Engineer: The target is a DUF1330 domain-containing protein from Sphingosinicellaceae, or possibly one domain of it, and the binder is an antibody Fv, numbered sequentially along each chain.

Target: MDSDGPHYLLVSAKVSDRAKMGAYAKALADSGLYARHGGFYRFIGQPCADMESWDGSSIVCAEFPSRSAAEAFWHSAEYQNDIKPLRDGAGTFHVALFPAAPTKATVKA

Starting binder: VH: EVQLVESGGGLIQPGGSLRLSCAASGLTVSDNFMSWVRQAPGKGLEWVSVIYPTGRAYYADSVKGRFTISRDNSKNTLYLQMNSLRAEDTAVYYCARTTNKGISWGQGTLVTVSS VL: DIQMTQSPSSLSASVGDRVTITCQASQDIRKLLNWYQQKPGKAPKLLIYDADKLETGVPSRFSGSGSGTDFTFTISSLQPEDIATYYCQQSYTRLVTFGQGTRLEIK

A model of the two together, with the target as the first chain:
Amino acid sequence: MDSDGPHYLLVSAKVSDRAKMGAYAKALADSGLYARHGGFYRFIGQPCADMESWDGSSIVCAEFPSRSAAEAFWHSAEYQNDIKPLRDGAGTFHVALFPAAPTKATVKA
Amino acid sequence: EVQLVESGGGLIQPGGSLRLSCAASGLTVSDNFMSWVRQAPGKGLEWVSVIYPTGRAYYADSVKGRFTISRDNSKNTLYLQMNSLRAEDTAVYYCARTTNKGISWGQGTLVTVSS
Amino acid sequence: DIQMTQSPSSLSASVGDRVTITCQASQDIRKLLNWYQQKPGKAPKLLIYDADKLETGVPSRFSGSGSGTDFTFTISSLQPEDIATYYCQQSYTRLVTFGQGTRLEIK
């Protein structure tokens, strides 16, 4: 059974069309869709330093309060039909959802 | 600085048609969530329609099938085509840009539907 | 369809009074609620966004609080220029809805 603890939507992106990516990013921000699902960025963008052969990708790390909140965001009709299509052809994207690392406060028997 | 200037309002008989225009400056209409919101005299605010950057449009039930939101990206202009007008459509119509921090409004244009 | 109910529908108060207006949503909208001021003949002006965040340039006598379904808007010390109608607006769905408004007058 999945925890209701924080979950992280991680996006790796290589942008090939900056105008399309910009339009997507603006629409996503203006929609308020992250906030509707309790999500916010922990970090976003290019690395500040290349520690070992970074592949040039930008990373989005968005935190949500639960797995169900993150999945509701991603699968929402608004995201899938009205926001996500704006990035079609903008680059290569890899997206997955990760649970937070366990903490003593979130693990109860 | 964002400016939204509505025009095309006026007096029309029931069953008639009008097209409202909203000239935008300081923003690109096709990159924004553009909306129409109306206010009947002495009444509250009612959302009418929104057009998304994808071009997909959504309507309030009270106007669905009668009103069409559109835009001309080359003119940076938003439109509202209003058909089959009724007395209850009498209102000030505001052009608006919606962001996650709320609504930016134009000055409004008055539409009066009366015999 | 999220219904927004404001109370009261009208209110009279004296300069210097604390004024409180409430807004109730028909479902949980988190903190995604905005407050607008509309003076006669003018377009609405955003005062508070996300329930409790003051918009730039808005006097600090205005504040908001609440989450979930119950929200409160407060003017700590009413000024003559605060005569207006006040609206709440949910931003939880793309089909935004407004409260019916609260008309504020000076006694």
């Amino acid at each position: 059974m999945d925890s209701d603890g924080p979950h992280y939507l991680l996006v790796s992106a290589k942008v090939s069309d900056r105008a399309k990516m910009g339009a997507y990013a603006k629409a996503l921000a203006d929609s308020g869709l992250y906030a509707r699902h309790g999500g916010f960025y922990r970090f976003i963008g290019q690395p500040c330093a290349d520690m070992e052969s970074w592949d040039g990708s930008s990373i989005v790390c968005a935190e949500f309060p639960s797995r169900s909140a993150a999945e509701a965001f991603w699968h929402s009709a608004e995201y899938q039909n009205d926001i996500k299509p704006l990035r079609d052809g903008a680059g290569t994207f890899h997206v997955a959802l990760f649970p937070a690392a366990p903490t003593k406060a979130t693990v109860k028997a | 600085e964002v400016q939204l200037v509505e025009s095309g309002g006026g007096l029309i008989q029931p069953g008639g048609s009008l097209r409202l225009s909203c000239a935008a400056s300081g923003l690109t209409v096709s990159d924004n969530f553009m909306s129409w919101v109306r206010q009947a005299p002495g009444k509250g605010l009612e959302w009418v329609s929104v057009i998304y950057p994808t071009g997909r449009a959504y309507y309030a039930d009270s106007v669905k099938g009668r009103f069409t939101i559109s835009r001309d990206n080359s003119k940076n202009t938003l439109y509202l085509q209003m058909n089959s007008l009724r007395a209850e459509d009498t209102a000030v119509y505001y052009c608006a840009r919606t962001t996650n921090k709320g609504i930016s409004w134009g000055q409004g244009t008055l539409v009066t539907v009366s015999s | 369809d999220i219904q927004m109910t404001q109370s009261p529908s009208s209110l009279s108060a004296s300069v210097g009074d604390r004024v409180t207006i409430t807004c109730q949503a028909s479902q949980d909208i988190r903190k995604l609620l905005n407050w607008y001021q509309q003076k006669p003949g003018k377009a609405p002006k955003l005062l508070i966004y996300d329930a409790d965040k003051l918009e730039t340039g808005v006097p600090s006598r205005f504040s908001g609080s609440g989450s979930g379904t119950d929200f409160t808007f407060t003017i700590s010390s009413l000024q003559p220029e605060d005569i207006a109608t006040y609206y709440c607006q949910q931003s939880y769905t793309r089909l935004v809805t407004f409260g019916q408004g609260t008309r504020l007058e000076i006694k």

What is the site like?

Analyst: It is mostly helical. One stretch of the target runs from K26 through D30 and S31 to R36, while another presents acidic E78 and D82 beside hydrophobic I83 and L86. All structures and outcomes here are computed, without experimental confirmation.

Engineer: What about VH N32D with VL R94L? N32, in CDR-H1, hydrogen-bonds to target K26, and R94, in CDR-L3, grazes target R36, E78 and D82.

Analyst: The calculation strongly disfavors it, yielding no reliable binding mode. Losing a positive charge near the target's acids may hurt, but either change could be responsible.

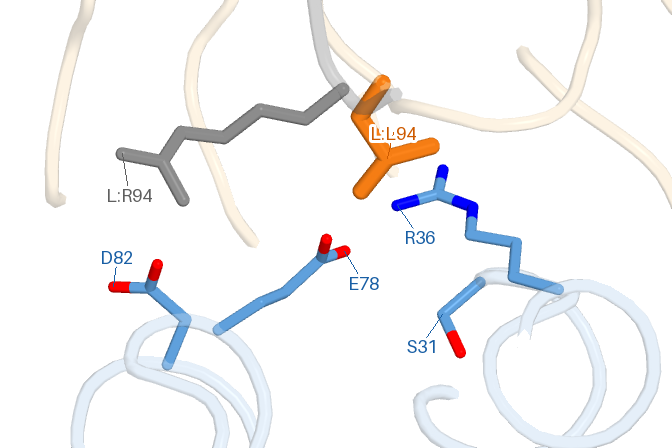
VL R94L overlaid on the earlier pose near target S31, R36, E78 and D82, with the old side chain gray, the new orange and the target blue. In every panel, a dashed line is a polar contact in that particular model; the discussion ignores those that don't recur across predictions.

Engineer: And VH Y58K with VL S91Y? Y58, in CDR-H2, lies against target D82 and hydrogen-bonds to it, while S91 skims target R36.

Analyst: Predicted affinity decreases. Neither new residue holds a contact, and VL R94 comes near the like-charged target R36. Lysine's charge apparently cannot replace tyrosine's fit against D82.

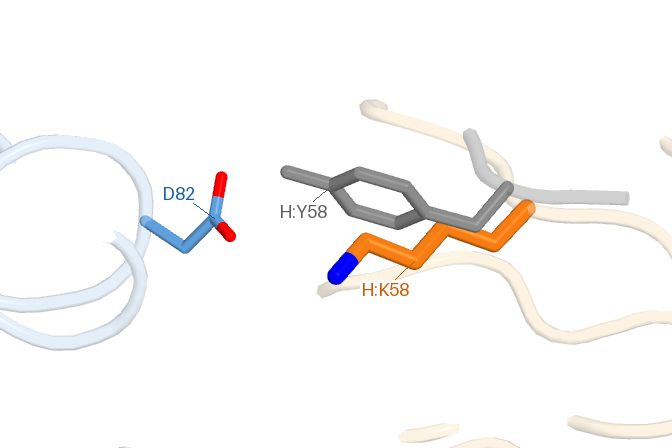
VH Y58K beside target D82.

Engineer: Consider VH F33W/T98V/N100Q. F33 rests on target A27, D30 and S31. In CDR-H3, T98 brushes target D30 and N100 hydrogen-bonds to it, backbone to backbone.

Analyst: This variant badly underperforms in silico, and its placement is uncertain. Tryptophan may be too bulky against that helix, though the changes cannot be separated.

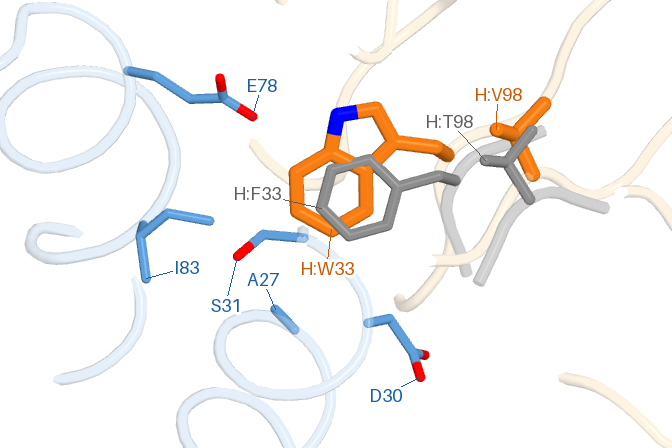
VH F33W/T98V with target A27, D30, S31, E78 and I83.

Engineer: How does VH Y52W with VL Y92P fare? Y52 sits against target E78 and D82, hydrogen-bonding to E78, and Y92 lightly touches target R36.

Analyst: The modelled interface deteriorates sharply. W52 additionally reaches I83, P92 meets R36 and VL R94 meets E78, but position 52 loses its hydrogen bond. That loss, or proline's constraint on the loop, may outweigh the added contact.

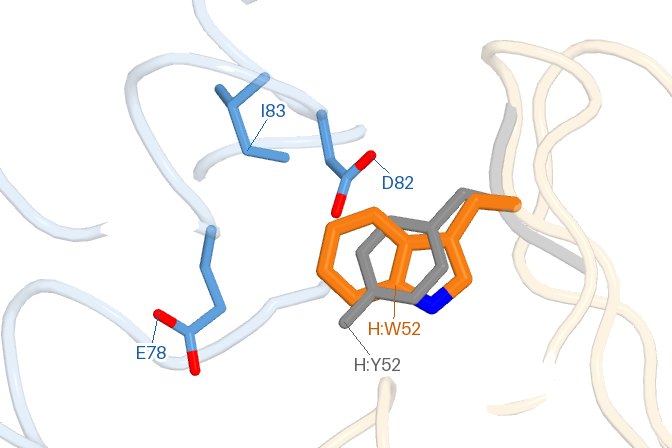
VH Y52W with target E78, D82 and I83.

Engineer: What of VH T99R with VL R94D? T99 contacts target D30, and R94 borders target R36, E78 and D82.

Analyst: It is predicted to impair binding severely, with no dependable pose. Aspartate could be repelled by the target's acids, and arginine could crowd the helix at D30.

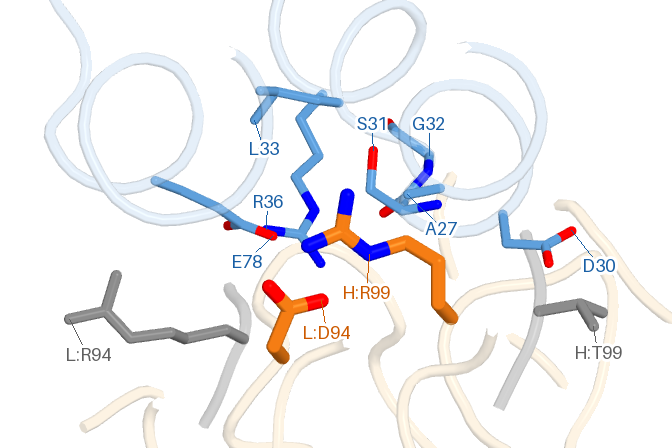
VL R94D and VH T99R overlaid on the earlier pose near target D30, S31, R36 and E78.

Engineer: Take VH Y58G with VL S91A, at the tyrosine bonded to target D82 and the serine near target R36.

Analyst: Predicted affinity decreases steeply, and the complex is poorly defined. Glycine removes both ring and hydroxyl, plausibly leaving D82 less well held.

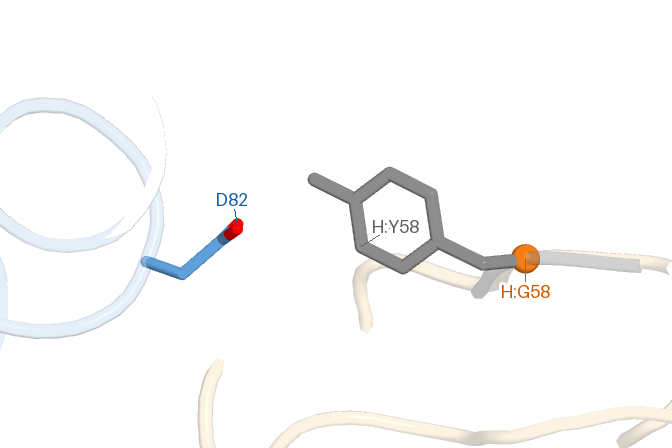
VH Y58G overlaid on the earlier pose beside target D82.

Engineer: And VH T54W with VL Y92Q? T54, in CDR-H2, nestles against target D82 and L86, while Y92 grazes target R36.

Analyst: The pair is heavily disfavored by the calculation, which settles on no clear arrangement. Threonine's space may be too small for tryptophan.

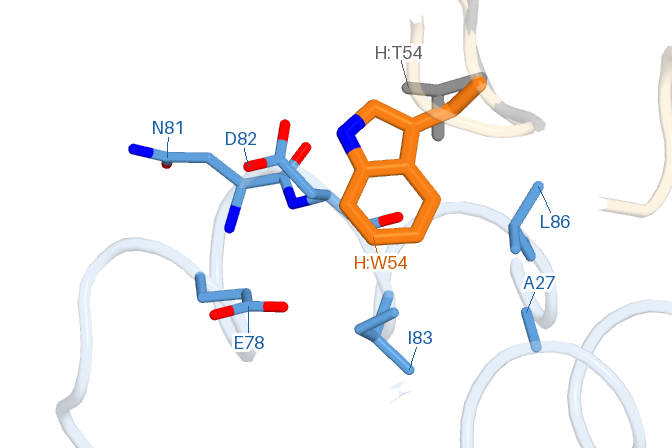
VH T54W overlaid on the earlier pose near target N81, D82, I83 and L86.

Engineer: What happens with VH F33Y/Y52R/P53D? F33 covers target A27, D30 and S31, Y52 bonds to target E78, and P53 touches target L86.

Analyst: The modelled interface deteriorates greatly, leaving no trustworthy pose. Possible causes include losing the tyrosine at 52 and putting a charge against hydrophobic L86.

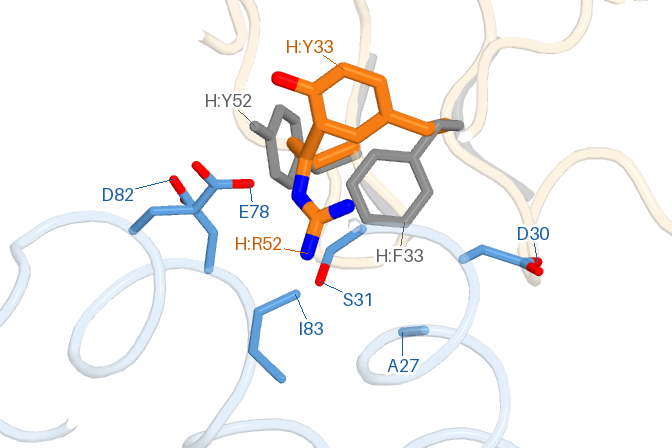
VH Y52R/F33Y overlaid on the earlier pose near target D30, S31, E78 and D82.

Engineer: Consider VH D31Q/T98V. D31, in CDR-H1, leans on target K26, and T98 brushes target D30.

Analyst: The calculation favors it, so it becomes the running best. Q31 still meets K26, while V98 has no stable contact. Elsewhere, VH P53 reaches target A27, and VL R94 hydrogen-bonds to the backbone of target D30 and S31. The benefit may come indirectly, through how the loops sit.

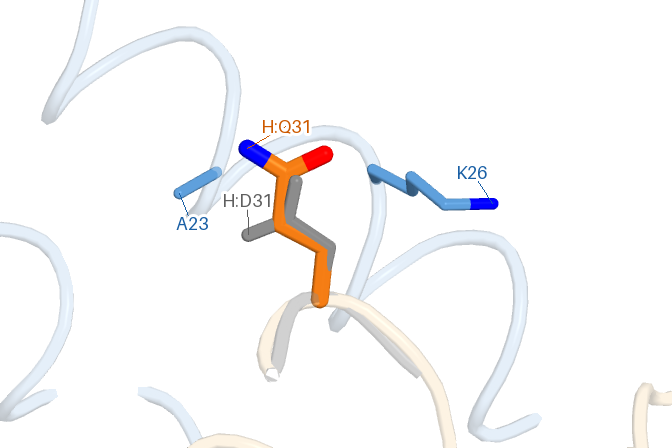
VH D31Q with target A23 and K26.

Engineer: From there, what about VL D52T/Y92G? D52, in CDR-L2, has no lasting contact. Y92 now lies against target R36, with a backbone hydrogen bond to it.

Analyst: Predicted affinity increases, and both changes join the running best. T52 stays clear of the target and G92 only skims R36. The recent P53 and R94 contacts disappear, but VH F33 reaches target I83, VH N100 meets G32 and VL T93 meets S31. Removing the ring may let CDR-L3 settle differently, though T52 could contribute.

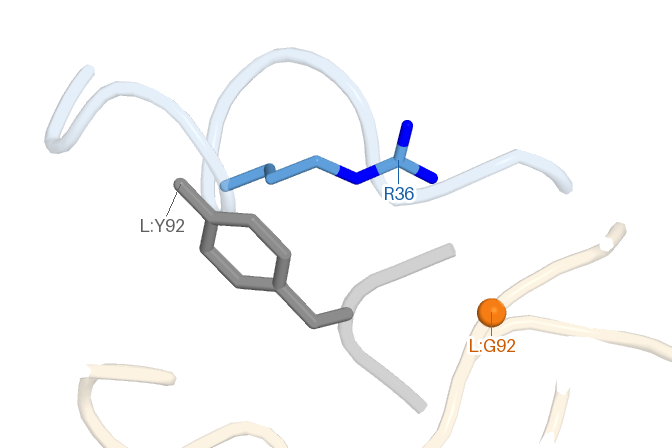
VL Y92G beside target R36, with the old binder overlaid on the new pose.

Engineer: And VH I103F with VL S91Q? Neither original residue now contacts the target consistently.

Analyst: Predicted affinity is essentially unchanged, so the running best stands. F103 makes no stable contact and Q91 grazes R36. VL R94 gains target E78 and a salt bridge with D82, perhaps offset by VL T93 losing S31 and E78, and VH N100 losing G32.

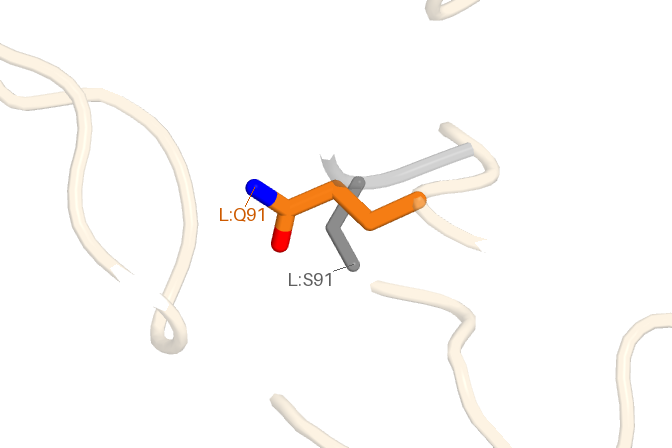
VL S91Q, with no target residue close enough to draw.

Engineer: How about VH Y52Q with VL L32N? Y52 bonds to target E78, and L32, in CDR-L1, rests on target A35 and R36.

Analyst: It underperforms by a wide margin in silico, without a credible pose. Both amides sacrifice nonpolar surface, which probably suits A35 and the aliphatic stems of the target's charged residues.

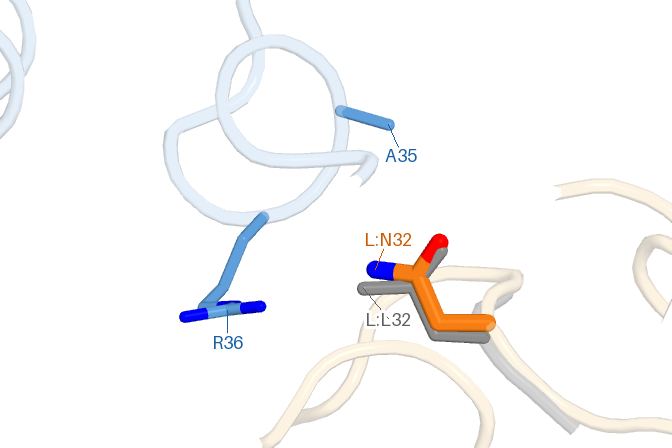
VL L32N overlaid on the earlier pose near target A35 and R36.

Engineer: Take VH N100E with VL T93Y. N100 touches target D30 and G32 and bonds to D30's backbone. T93 touches target S31 and hydrogen-bonds to E78.

Analyst: These changes are predicted to impair binding. E100 keeps only G32, and Y93 shifts to R36. Although VL G92 and R94 gain hydrogen bonds involving backbone atoms, the bonds at 100 and 93 vanish. Glutamate may be unwelcome beside acidic D30.

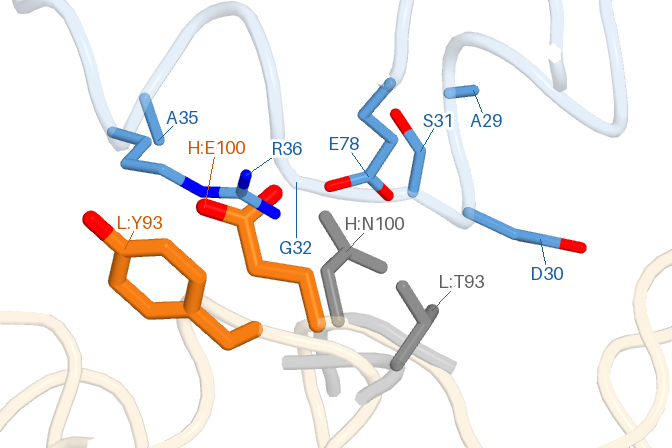
VH N100E and VL T93Y near target D30, S31, G32, R36 and E78.

Engineer: What about VH Y52H/T99N? Y52 spans target E78 and D82, and T99 touches target D30.

Analyst: The variant is disfavored by the calculation. N99 retains D30, but H52 contacts only D82, suggesting histidine is too short to reach E78.

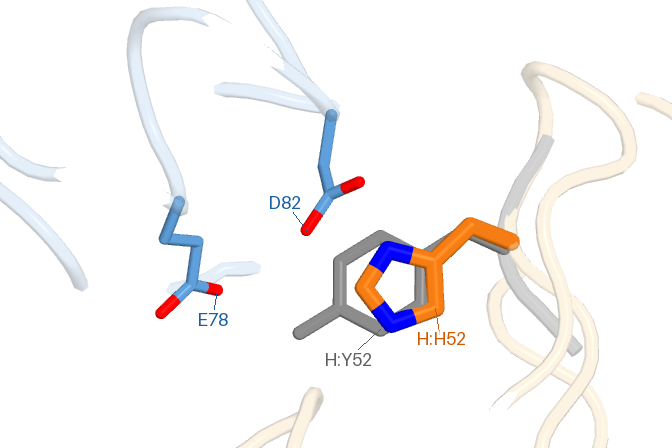
VH Y52H with target E78 and D82.

Engineer: And VH Y52F/R56F/Y58H? The tyrosines hydrogen-bond to target E78 and D82, and R56 forms a salt bridge with D82.

Analyst: Predicted affinity decreases drastically, and no convincing pose emerges. Rings alone seem insufficient once the hydroxyls and positive charge facing these acids are gone.

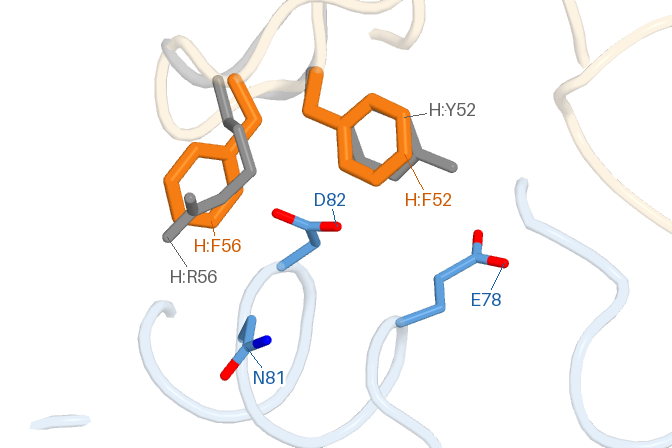
VH Y52F/R56F overlaid on the earlier pose near target E78, N81 and D82.

Engineer: Consider VH M34I/I103F, where neither original residue holds a target contact.

Analyst: It performs about equally in silico and is not kept. Neither replacement engages the target. Gains by VH Y52 at target I83 and VL R94 at E78 and D82 may balance losses by VH N100 at G32, VL T93 at S31 and VL R30 at the R36 backbone.

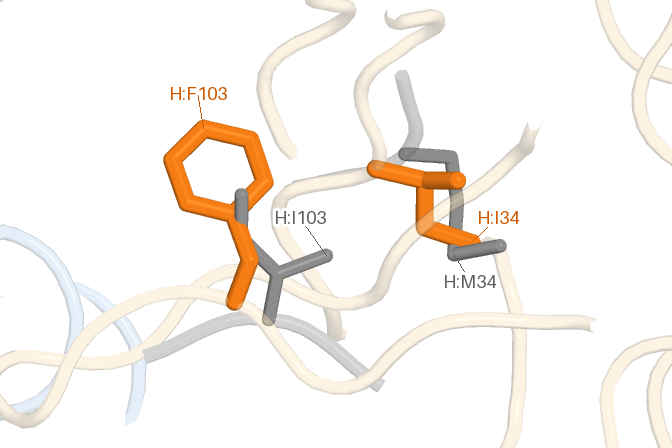
VH M34I/I103F, with no target residue close enough to draw.

Engineer: What of VH V29I/F33I with VL L32V? V29 has no regular contact, F33 covers target A27, D30, S31 and I83, and L32 meets target A35 and R36.

Analyst: The modelled interface improves, making this the running best. I29 stays off the target, I33 keeps D30 and S31, and V32 keeps A35 and R36. VH R56 gains target N81, and VL R94 gains E78 and a salt bridge with D82, while VH T99 loses D30 and VH N100 loses G32. Smaller hydrophobic residues may allow closer seating, but no change is isolated.

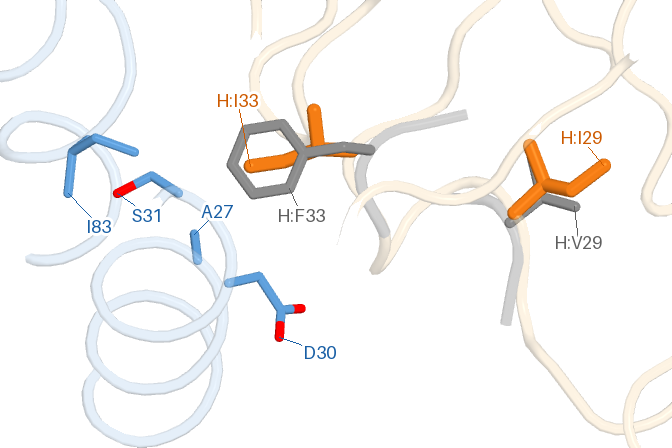
VH F33I/V29I with target A27, D30, S31 and I83.

Engineer: Which design is best overall?

Analyst: That one, carrying VH V29I/D31Q/F33I/T98V and VL L32V/D52T/Y92G. It far outperforms the start in silico, with a confidently predicted interface.

Final binder: VH: EVQLVESGGGLIQPGGSLRLSCAASGLTISQNIMSWVRQAPGKGLEWVSVIYPTGRAYYADSVKGRFTISRDNSKNTLYLQMNSLRAEDTAVYYCARVTNKGISWGQGTLVTVSS VL: DIQMTQSPSSLSASVGDRVTITCQASQDIRKVLNWYQQKPGKAPKLLIYDATKLETGVPSRFSGSGSGTDFTFTISSLQPEDIATYYCQQSGTRLVTFGQGTRLEIK

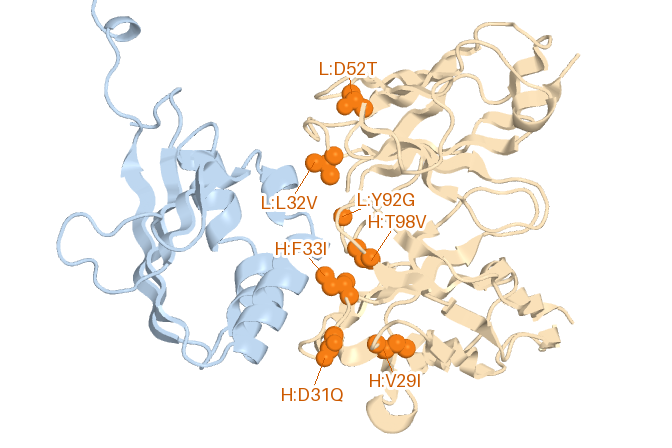
The final complex, target pale blue and binder pale orange, with changed side chains as orange spheres.

Engineer: What does this target want from a binder?

Analyst: The predictions favor hydrogen-bond donors and positive charge at target E78 and D82. VH Y52 and VL T93 bond to E78, VH Y58 bonds to D82, and VH R56 and VL R94 form salt bridges with D82.

Around these, they favor compact side chains: VH P53 and T54 against target L86, VH I33 against D30 and S31, VL V32 against A35 and R36, and glycine at VL 92. VH N32 supplies a hydrogen bond to target K26, while VH N100 and VL R30 bond to the target backbone at D30 and R36.

Because changes come in groups, individual lessons remain inferences. The predictions argue against replacing VH Y52 or Y58, removing the arginines that face D82, placing acids near the target's acids, and putting tryptophan at VH 33 or 54.